# Side-chain swaps in a minibinder against a twin-arginine translocation signal protein

The surface this binder covers is a largely hydrophobic stretch of strands and loops, with arginines and a glutamate among the leucines, valines and isoleucines. It belongs to a twin-arginine translocation signal domain-containing protein from an Actinomycetes bacterium.

Target sequence: MDRRTFLRKAGLGSVAVASAPGVLGALAMPAWADDEDEHRFRFVTVSSAGTIDSVTHLLIMNGNGRFGGSGIEGFGTWAHVNGADPNPATNLLASGRWRTLSLVSFTSIGTYAEVLEAGVLEARIFLRRLRPTRGSFEGTLKVVCNIGPGGLSTGQAEGVTVTIDGAPVGPFAPLSPALGLTIFIPPIGD

Starting binder, 88 residues: DEEEEYVRLVILKLKNMAEKSGSSSVKLKKSELYLILLFAFPPGGSFPSFESLLEFGKDYLKYKKNEDGSYDVIMSAKDEEVEIEVTN

Co-folded model of the target and the binder:
């Protein structure tokens, strides 16, 4: 299946799951060299910029990537959807791809079961709009994973926040309670 | 097997949610589990129904649909397992 199939079929069902399938199924993990100091991230999330003039602005986004001390490589797809419109033929406002530009920061607050990591990742990102027309934007991505007792101390909502430079809509912030899943995978031991 | 690895991570995160609530099972709305299943079993095409996603993940899922439309689900991978109570 390809992205064209995704873009032709609008999401169905509730506002929380109304995204095109190809966006969520197109992820492939980047193959980093055997660098024991690198973390991995993966998410599938819905974030909201609220309701403005009867449009409920939702961002449905997925991502995978790796990051370490000096860099980040991550990518995925995104769909901007009107959560107030139940009609899948009209509720897709825009969609496209995204990738990381640079690592801003990562704060780890601990691990759970040695295989999951709680923390806050911030990165600069590039977004390519493919529908309805082509466009290019830059922004900021924040990914939060809270797990175990250490995860609660982030003080930040679980999920994904996206701010697009100069956009009239945003930031897109996590829902409460969070909708979707975010994870970090800590580096393989020393 | 990368799919099995991600399913195990999902199970561990769900178990953490149950632990925080003082329970041996996690309680989720159907829409919440749907996105978690999309994370674990990303479709190659159109958005599947909830039940199609359960079938896609049948190697890792056992479930029972109750008369009120709720589900009882067990997710298992490797040596990890979690019970999920799913409401409408």
């Amino acid at each position: 299946m390809d992205r064209r199939t995704f873009l032709r079929k609008a999401g169905l069902g509730s506002v929380a799951v109304a995204s095109a399938p190809g966006v969520l199924g197109a992820l492939a993990m980047p193959a980093w060299a055997d660098d024991e100091d690198e973390h991995r991230f993966r998410f599938v999330t819905v974030s909201s910029a609220g309701t403005i003039d009867s449009v409920t602005h939702l961002l449905i986004m997925n991502g995978n990537g790796r990051f370490g001390g000096s860099g980040i490589e991550g990518f995925g797809t995104w769909a901007h959807v009107n959560g107030a419109d139940p009609n899948p033929a009209t509720n897709l406002l825009a969609s496209g791809r995204w990738r990381t530009l640079s690592l801003v920061s990562f704060t780890s607050i601990g691990t759970y079961a040695e295989v999951l990591e709680a923390g806050v990742l911030e990165a600069r990102i590039f977004l390519r709009r493919l529908r309805p027309t082509r466009g290019s934007f830059e922004g900021t991505l924040k990914v939060v994973c809270n797990i175990g007792p250490g995860g609660l101390s982030t003080g930040q909502a679980e999920g994904v926040t996206v701010t697009i430079d100069g956009a009239p809509v945003g930031p897109f912030a996590p829902l409460s309670p969070a909708l979707g899943l975010t994870i970090f995978i800590p580096p393989i031991g020393d | 097997d990368e799919e099995e690895e991600y399913v195990r991570l999902v199970i561990l995160k769900l178990k953490n949610m149950a632990e925080k609530s003082g329970s041996s099972s996690v309680k989720l709305k159907k829409s919440e589990l749907y996105l978690i299943l999309l994370f674990a079993f990303p479709p190659g095409g159109s958005f599947p129904s909830f039940e199609s996603l359960l079938e896609f993940g049948k190697d890792y899922l056992k479930y029972k649909k109750n008369e009120d439309g709720s589900y009882d689900v067990i997710m298992s991978a490797k040596d990890e397992e979690v019970e999920i109570e799913v409401t409408n």

Every structure and binding outcome here was predicted by modelling, and none was measured. Each mutant was made from the running best and compared with it. Swapped residues always belong to the binder, and the residues they touch belong to the target.

At the start, the binder's first helix lay across the target's Leu116, Ile147, Leu181 and Ile183, while its second covered Arg42 to Val44 and Leu179 to Leu181.

1. The first mutant combined Leu38 to Lys with Phe47 to Gln. Leu38 had no steady contact, while Phe47, in a loop, rested on the target's Gly11 and Leu24. The pair likely disfavored complex formation, by a wide margin. Neither new side chain found a lasting partner, and the binder shifted. Lost ring packing or a new charge on the second helix could have been responsible.

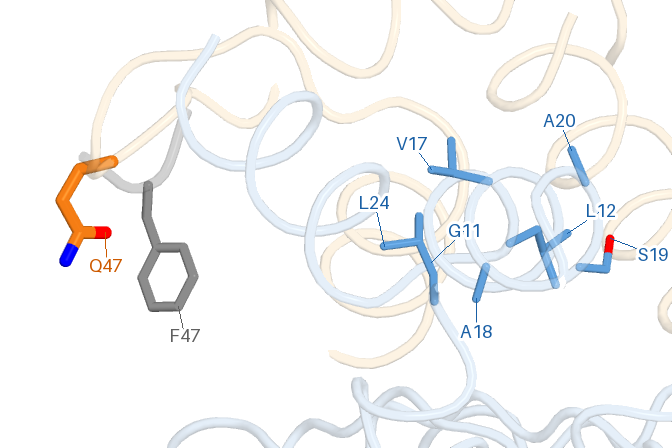
Phe47 to Gln near the target's Gly11 and Leu24, with the old side chain gray, the new one orange and target residues blue. The close-ups each come from a single predicted structure, whose polar contacts are dashed; some don't hold up in repeat predictions, and the text doesn't count them.

2. Leu35, which packed on the target's Leu179 and Gly180, became Ser, and Gly44, which had no steady partner, became Glu. My read on the prediction: probably a large loss in affinity. Ser35 only grazed the patch that leucine had covered. Glu44 formed a salt bridge with the target's Arg8, but that apparently could not replace the hydrophobic contact.

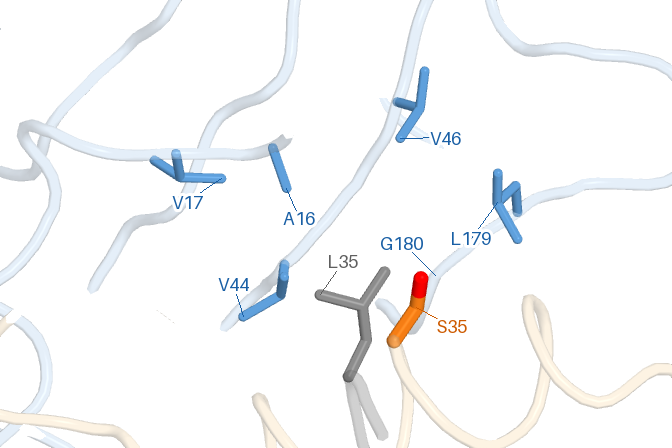
Leu35 to Ser, with the target's Val44, Leu179 and Gly180.

3. Arg8 to Thr and Glu19 to Leu changed first-helix residues that merely brushed the target's Val115 and Tyr112, respectively. With these swaps, the modelled complex weakened. Thr8 had no steady contact, and Leu19 still only brushed Tyr112. The binder shifted, but such marginal contacts do little to explain the loss.

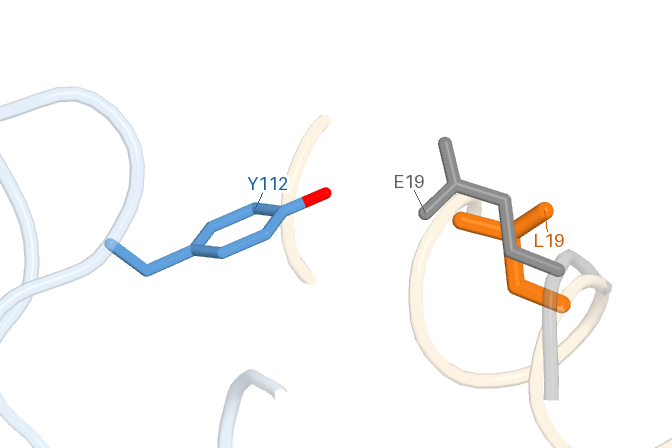
Glu19 to Leu beside the target's Tyr112.

4. Leu9 to Tyr was paired with Phe47 to Asn. Leu9 had packed on the target's Val115, Leu116 and Ile185, and Phe47 on Gly11 and Leu24. Against the running best, predicted binding was judged better, and both swaps were carried forward. Tyr9 lay on Leu116, Ile183 and Ile185, while Asn47 hydrogen-bonded to the backbone of the target's Leu12. The broad ring plausibly covered the hydrophobic strands more fully, though either swap may have contributed.

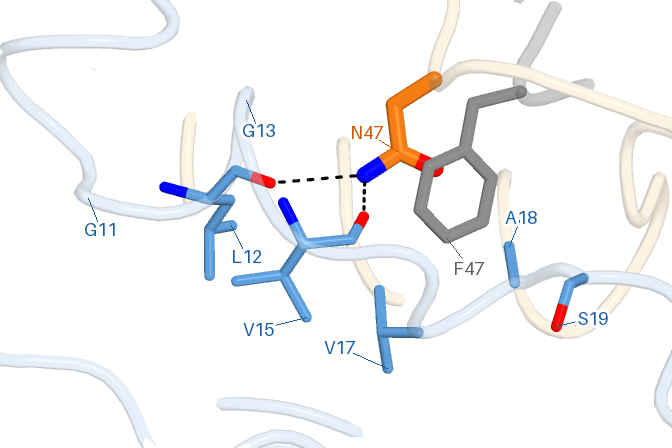
Phe47 to Asn, with the target's Gly11, Leu12 and Val17.

5. Tyr9, on the target's Leu116, Ile183 and Ile185, became Pro, and Glu32, on Ala178, became Met. This combination was predicted to strongly disfavor complex formation. Pro9 touched only Val115 and Ile185, Met32 moved onto Leu179 and Gly180, and the binder's Tyr6 lost Ile183. Proline lacks the backbone hydrogen that a helix needs, so it may have distorted the first helix as well as removing the ring.

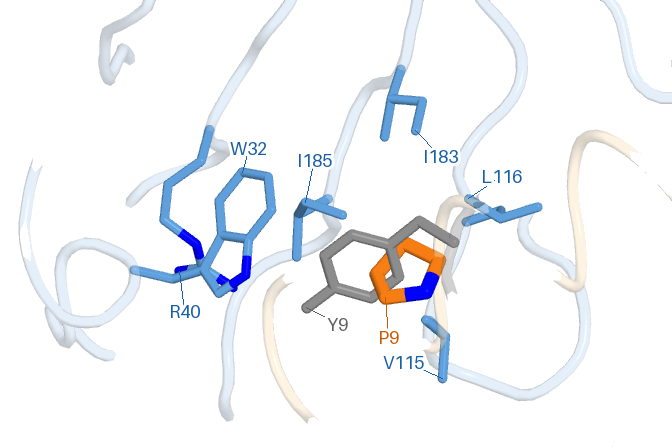
Tyr9 to Pro, with the target's Val115, Leu116, Ile183 and Ile185.

6. Tyr9 went back to Leu, and Phe39 also became Leu. Tyr9 had covered the target's Leu116, Ile183 and Ile185. Phe39 had packed on Arg42, Phe43, Val44, Leu181 and Ile183, with its backbone hydrogen-bonded to Arg42. The modelled result was probably a loss in affinity. Leu9 touched Val115 but missed Ile183, and Leu39 kept the same neighbors without the hydrogen bond. The smaller side chains may have filled this surface less snugly.

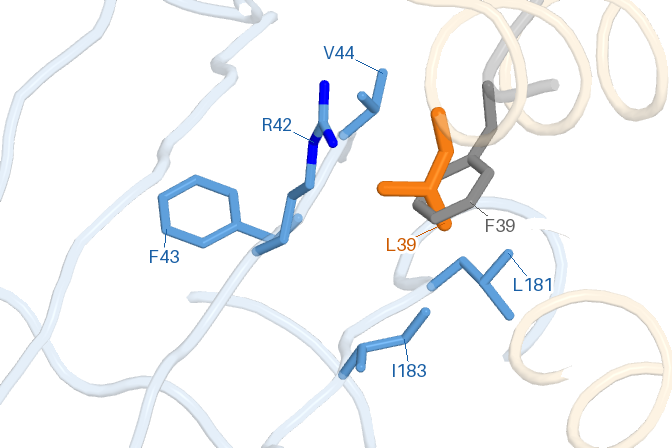
Phe39 to Leu, with the target's Arg42, Phe43, Val44, Leu181 and Ile183.

7. Asn16 to Phe came with Pro43 to Leu. Asn16 had packed on the target's Tyr112 and Ile147 and hydrogen-bonded to the backbone of Gly148, while Pro43 had no steady contact. The computed complex held about as well as before, and the running best stayed. Phe16 gave up the hydrogen bond but packed on Tyr112, Ile147, Gly148 and Leu152, perhaps an even trade. Leu43 hardly met the target.

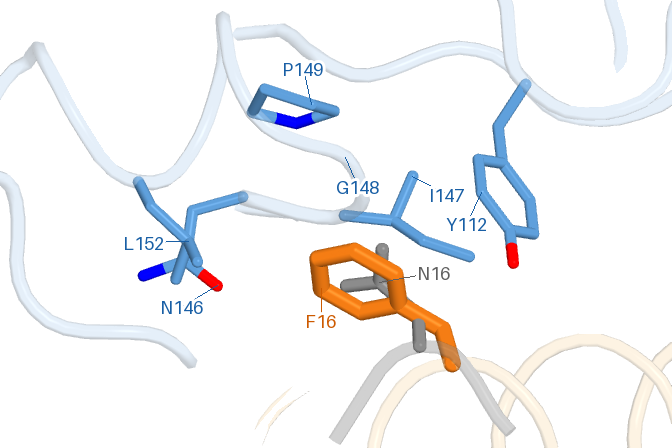
Asn16 to Phe, with the target's Tyr112, Ile147, Gly148 and Leu152.

8. Asn16 to Phe returned, now with Tyr9 to Leu, altering the residues that held the target's Gly148 loop and its Leu116, Ile183 and Ile185 patch. This mutant's predicted binding was judged far worse. Phe16 made the same contacts as in the previous mutant, while Leu9 again missed Ile183. That points toward losing tyrosine as the cost, although the two mutants also differed at position 43.

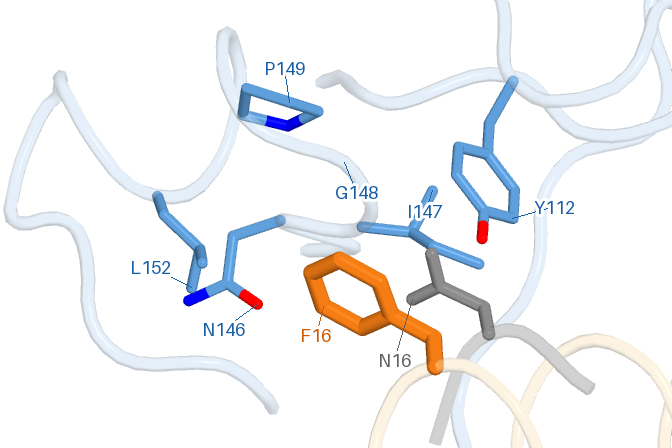
Asn16 to Phe, with the target's Tyr112, Gly148, Pro149 and Leu152.

9. Lys20 to Gln and Glu32 to Gln each removed a charge. Lys20 had skimmed the target's Asn146, Gly148, Gly151 and Leu152, and Glu32 had rested on Ala178. The swaps were predicted to favor complex formation, and this mutant became the running best. Gln20 settled on Leu152 and Gln32 on Leu179. The binder's Ile36 also gained Leu181, while its Asn47 lost the bond to the target's Leu12. Neutral side chains probably sat more easily against these leucines, though the credit cannot be divided.

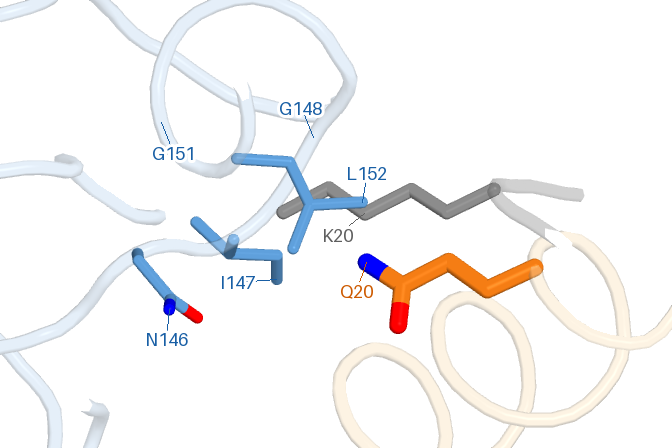
Lys20 to Gln, with the target's Asn146, Gly148, Gly151 and Leu152.

10. Asn16, which touched the target's Tyr112 and Ile147 and bonded to Gly148, became Asp. Ser31, in faint contact with Gly13 and Leu179, became Leu. My read here: probably a steep drop in predicted affinity. Asp16 kept the hydrogen bond but left Tyr112, and Leu31 packed on Leu179. The binder's Tyr6 and Val10 also lost hydrophobic contacts, suggesting that the first helix was less well seated.

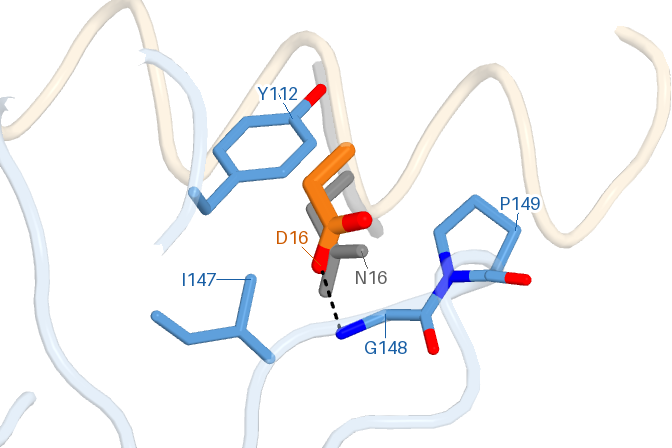
Asn16 to Asp, with the target's Tyr112, Ile147 and Gly148.

11. Glu2 to Asp was combined with Tyr6 to Phe. Glu2 had only grazed the target's Met29 and Arg40, whereas Tyr6 packed on Arg42, Ile183 and Ile185. Owing to these swaps, the predicted complex weakened. Asp2 had no steady partner, Phe6 lost Ile185, and the binder's Tyr9 slipped off Ile183. The hydroxyl of Tyr6 may have helped position both rings, although it made no steady hydrogen bond in the running best.

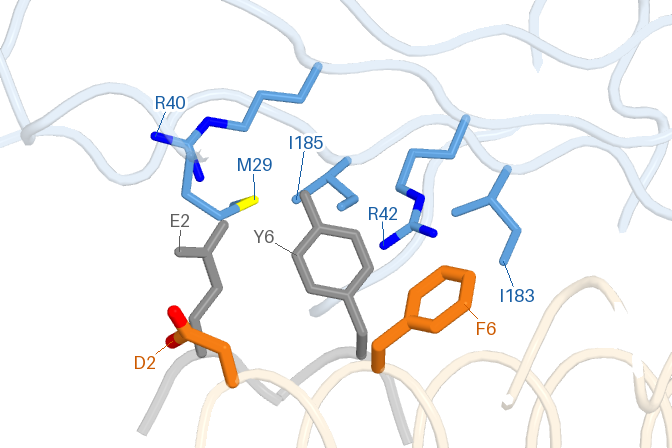
Tyr6 to Phe and Glu2 to Asp, with the target's Arg40, Arg42, Ile183 and Ile185.

12. Asn16 to Asp, at the contact with the target's Tyr112, Ile147 and Gly148, was paired with Ser46 to Tyr, at a loop position with no steady partner. Modelled binding was judged worse than that of the running best. Tyr46 found nothing to pack on. Asp16 kept its bond to Gly148 and touched Pro149, but again left Tyr112. Nearby, the binder's Glu19 lost a hydrogen bond to Tyr112 and its Gln20 lost Leu152, hinting that the charge unsettled this end of the helix.

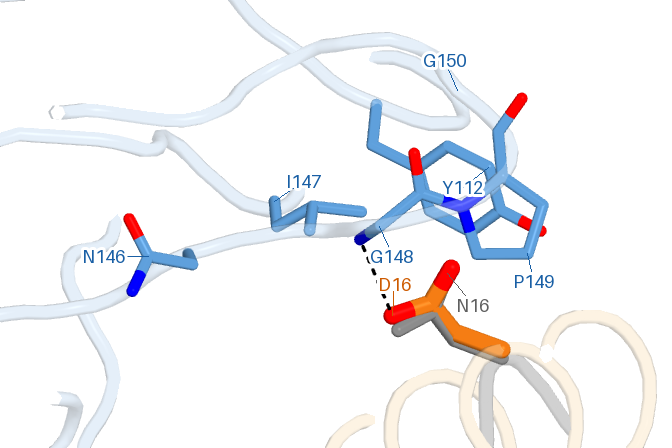
Asn16 to Asp, with the target's Tyr112, Ile147, Gly148 and Pro149.

13. Asn16 to Asp was also tried with Gly44 to Glu. Asn16 held its usual contacts, and Gly44 just brushed the target's Gly25. The model suggested that the pair disfavored complex formation. Glu44 found no lasting partner, while Asp16 kept Ile147 and the Gly148 bond without Tyr112. Repeated losses with different companion swaps suggest that a negative charge was poorly suited to this mostly nonpolar site.

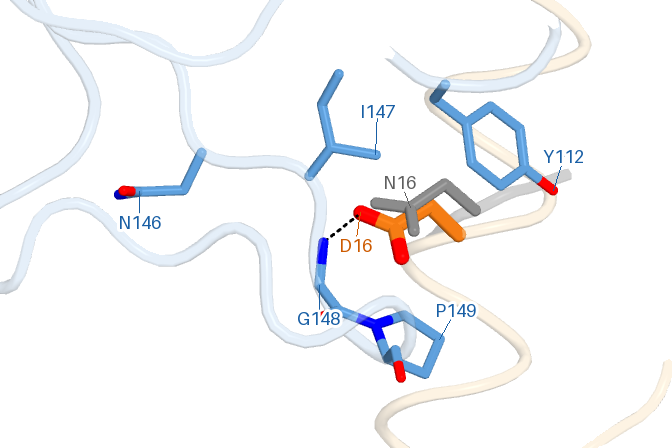
Asn16 to Asp, with the target's Tyr112, Asn146, Ile147 and Gly148.

14. Gln20, packed on the target's Leu152, became Asn, and Ser31, barely reaching Gly13 and Leu179, became His. The prediction read as probably no real difference in affinity, so the running best stayed. The shorter Asn20 only skimmed Leu152, while His31 packed on the target's Leu7 and Leu179. A small loss and a small gain may have cancelled, or neither mattered much.

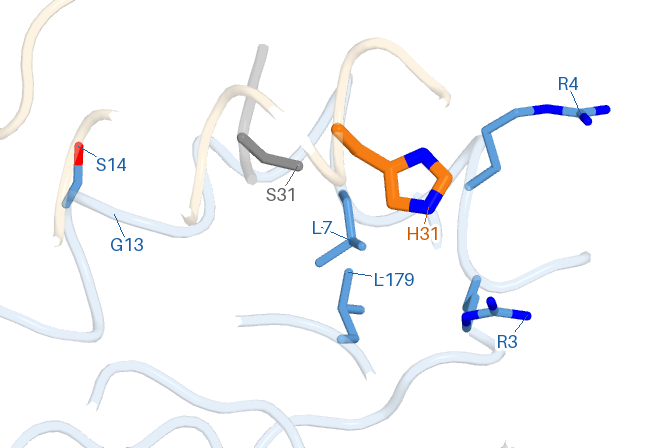
Ser31 to His, with the target's Leu7, Gly13 and Leu179.

15. Phe39 and Pro42 both became Leu. Phe39 had spanned the target's Arg42 to Val44, Leu181 and Ile183, and Pro42 had rested on Leu27. With both changes, the computed complex weakened. Leu39 kept the backbone hydrogen bond this time but lost Ile183, and Leu42 moved onto the target's Arg42. Both mutants with Leu39 had thus fallen behind, consistent with this site preferring a ring.

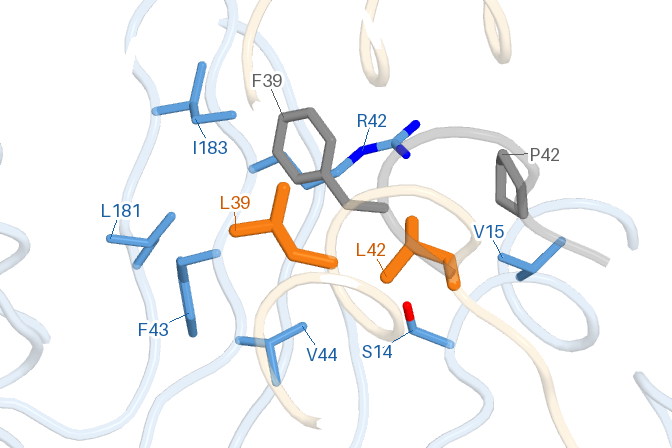
Phe39 to Leu and Pro42 to Leu, with the target's Arg42, Phe43, Val44, Leu181 and Ile183.

16. Tyr9 to Leu was joined by Pro42 to Glu. Tyr9 now covered the target's Val115, Leu116, Ile183 and Ile185, and Pro42 touched Leu27. Predicted binding was judged much worse. Glu42 formed a salt bridge with the target's Arg42, but Leu9 missed Ile183, and the binder's Leu12 and Lys13 both lost Leu116. As in the earlier returns to leucine, the tyrosine appeared to have been helping to seat the first helix.

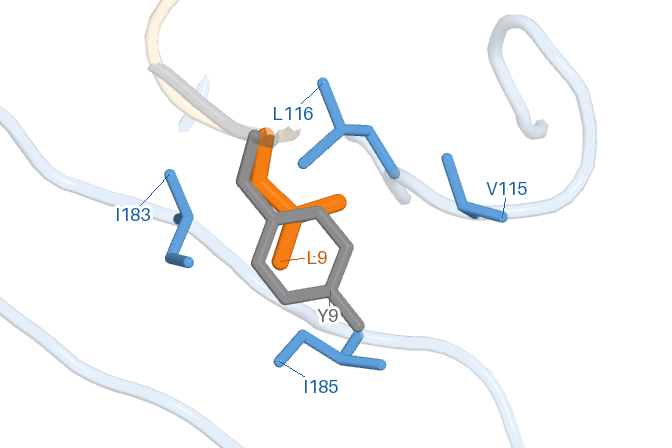
Tyr9 to Leu, with the old binder laid onto the new pose beside the target's Val115, Leu116, Ile183 and Ile185.

17. Gln20, on the target's Leu152, went back to Lys, and Leu35, on Val17, Val44, Leu179 and Gly180, became Glu. These swaps likely disfavored complex formation, and the predicted loss was large. Lys20 made only glancing contacts, and Glu35 kept only Leu179. A carboxylate is costly to bury among nonpolar groups, and the earlier Ser35 mutant also fared badly, so position 35 was the stronger suspect.

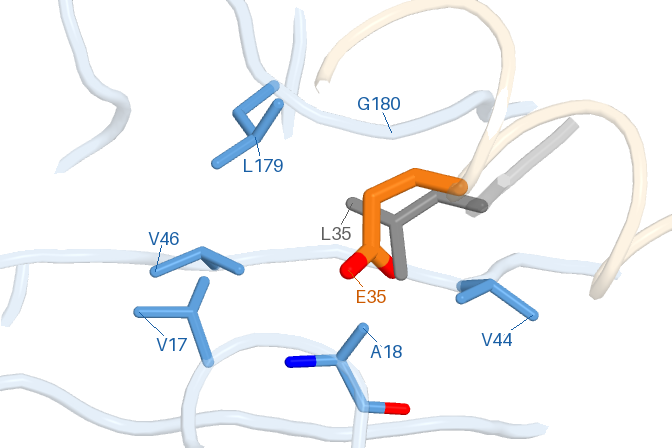
Leu35 to Glu, with the target's Val17, Val44, Leu179 and Gly180.

The best design overall was mutant 9, carrying Leu9 to Tyr, Lys20 to Gln, Glu32 to Gln and Phe47 to Asn. Its predicted binding was far better than the starting design's, and its interface was modelled with confidence.

Final sequence: DEEEEYVRYVILKLKNMAEQSGSSSVKLKKSQLYLILLFAFPPGGSNPSFESLLEFGKDYLKYKKNEDGSYDVIMSAKDEEVEIEVTN

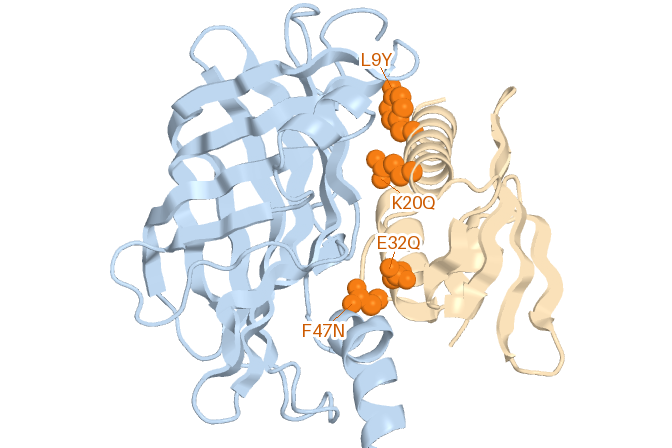
The whole final complex, with the target pale blue, the binder pale orange and the side chains that differ from the start as orange spheres.

For this target, the predictions favor aromatic cover over the hydrophobic strands, though every swap was tested alongside another. That means tyrosines at binder positions 6 and 9, over the target's Ile183 and Ile185, and phenylalanine at 39, across Arg42 to Val44 and Leu181. Position 35 appears to need a hydrophobic side chain such as leucine, against Val17, Val44 and Leu179. The binder's Lys13, never swapped, packed on the same surface while forming a salt bridge with the target's Glu158 and a hydrogen bond to the backbone of Thr182.

At the edges, the predictions favor neutral side chains: asparagine at binder position 16 by the target's Gly148 loop, and glutamines at 20 and 32 against Leu152 and Leu179. In the final model, the binder's Asn47 hydrogen-bonded to the backbone of the target's Val17. The predictions argue against leucine or proline at 9, leucine at 39, aspartate at 16, and serine or glutamate at 35. They also caution against trading hydrophobic packing for peripheral salt bridges, which appeared in several mutants expected to bind much more weakly.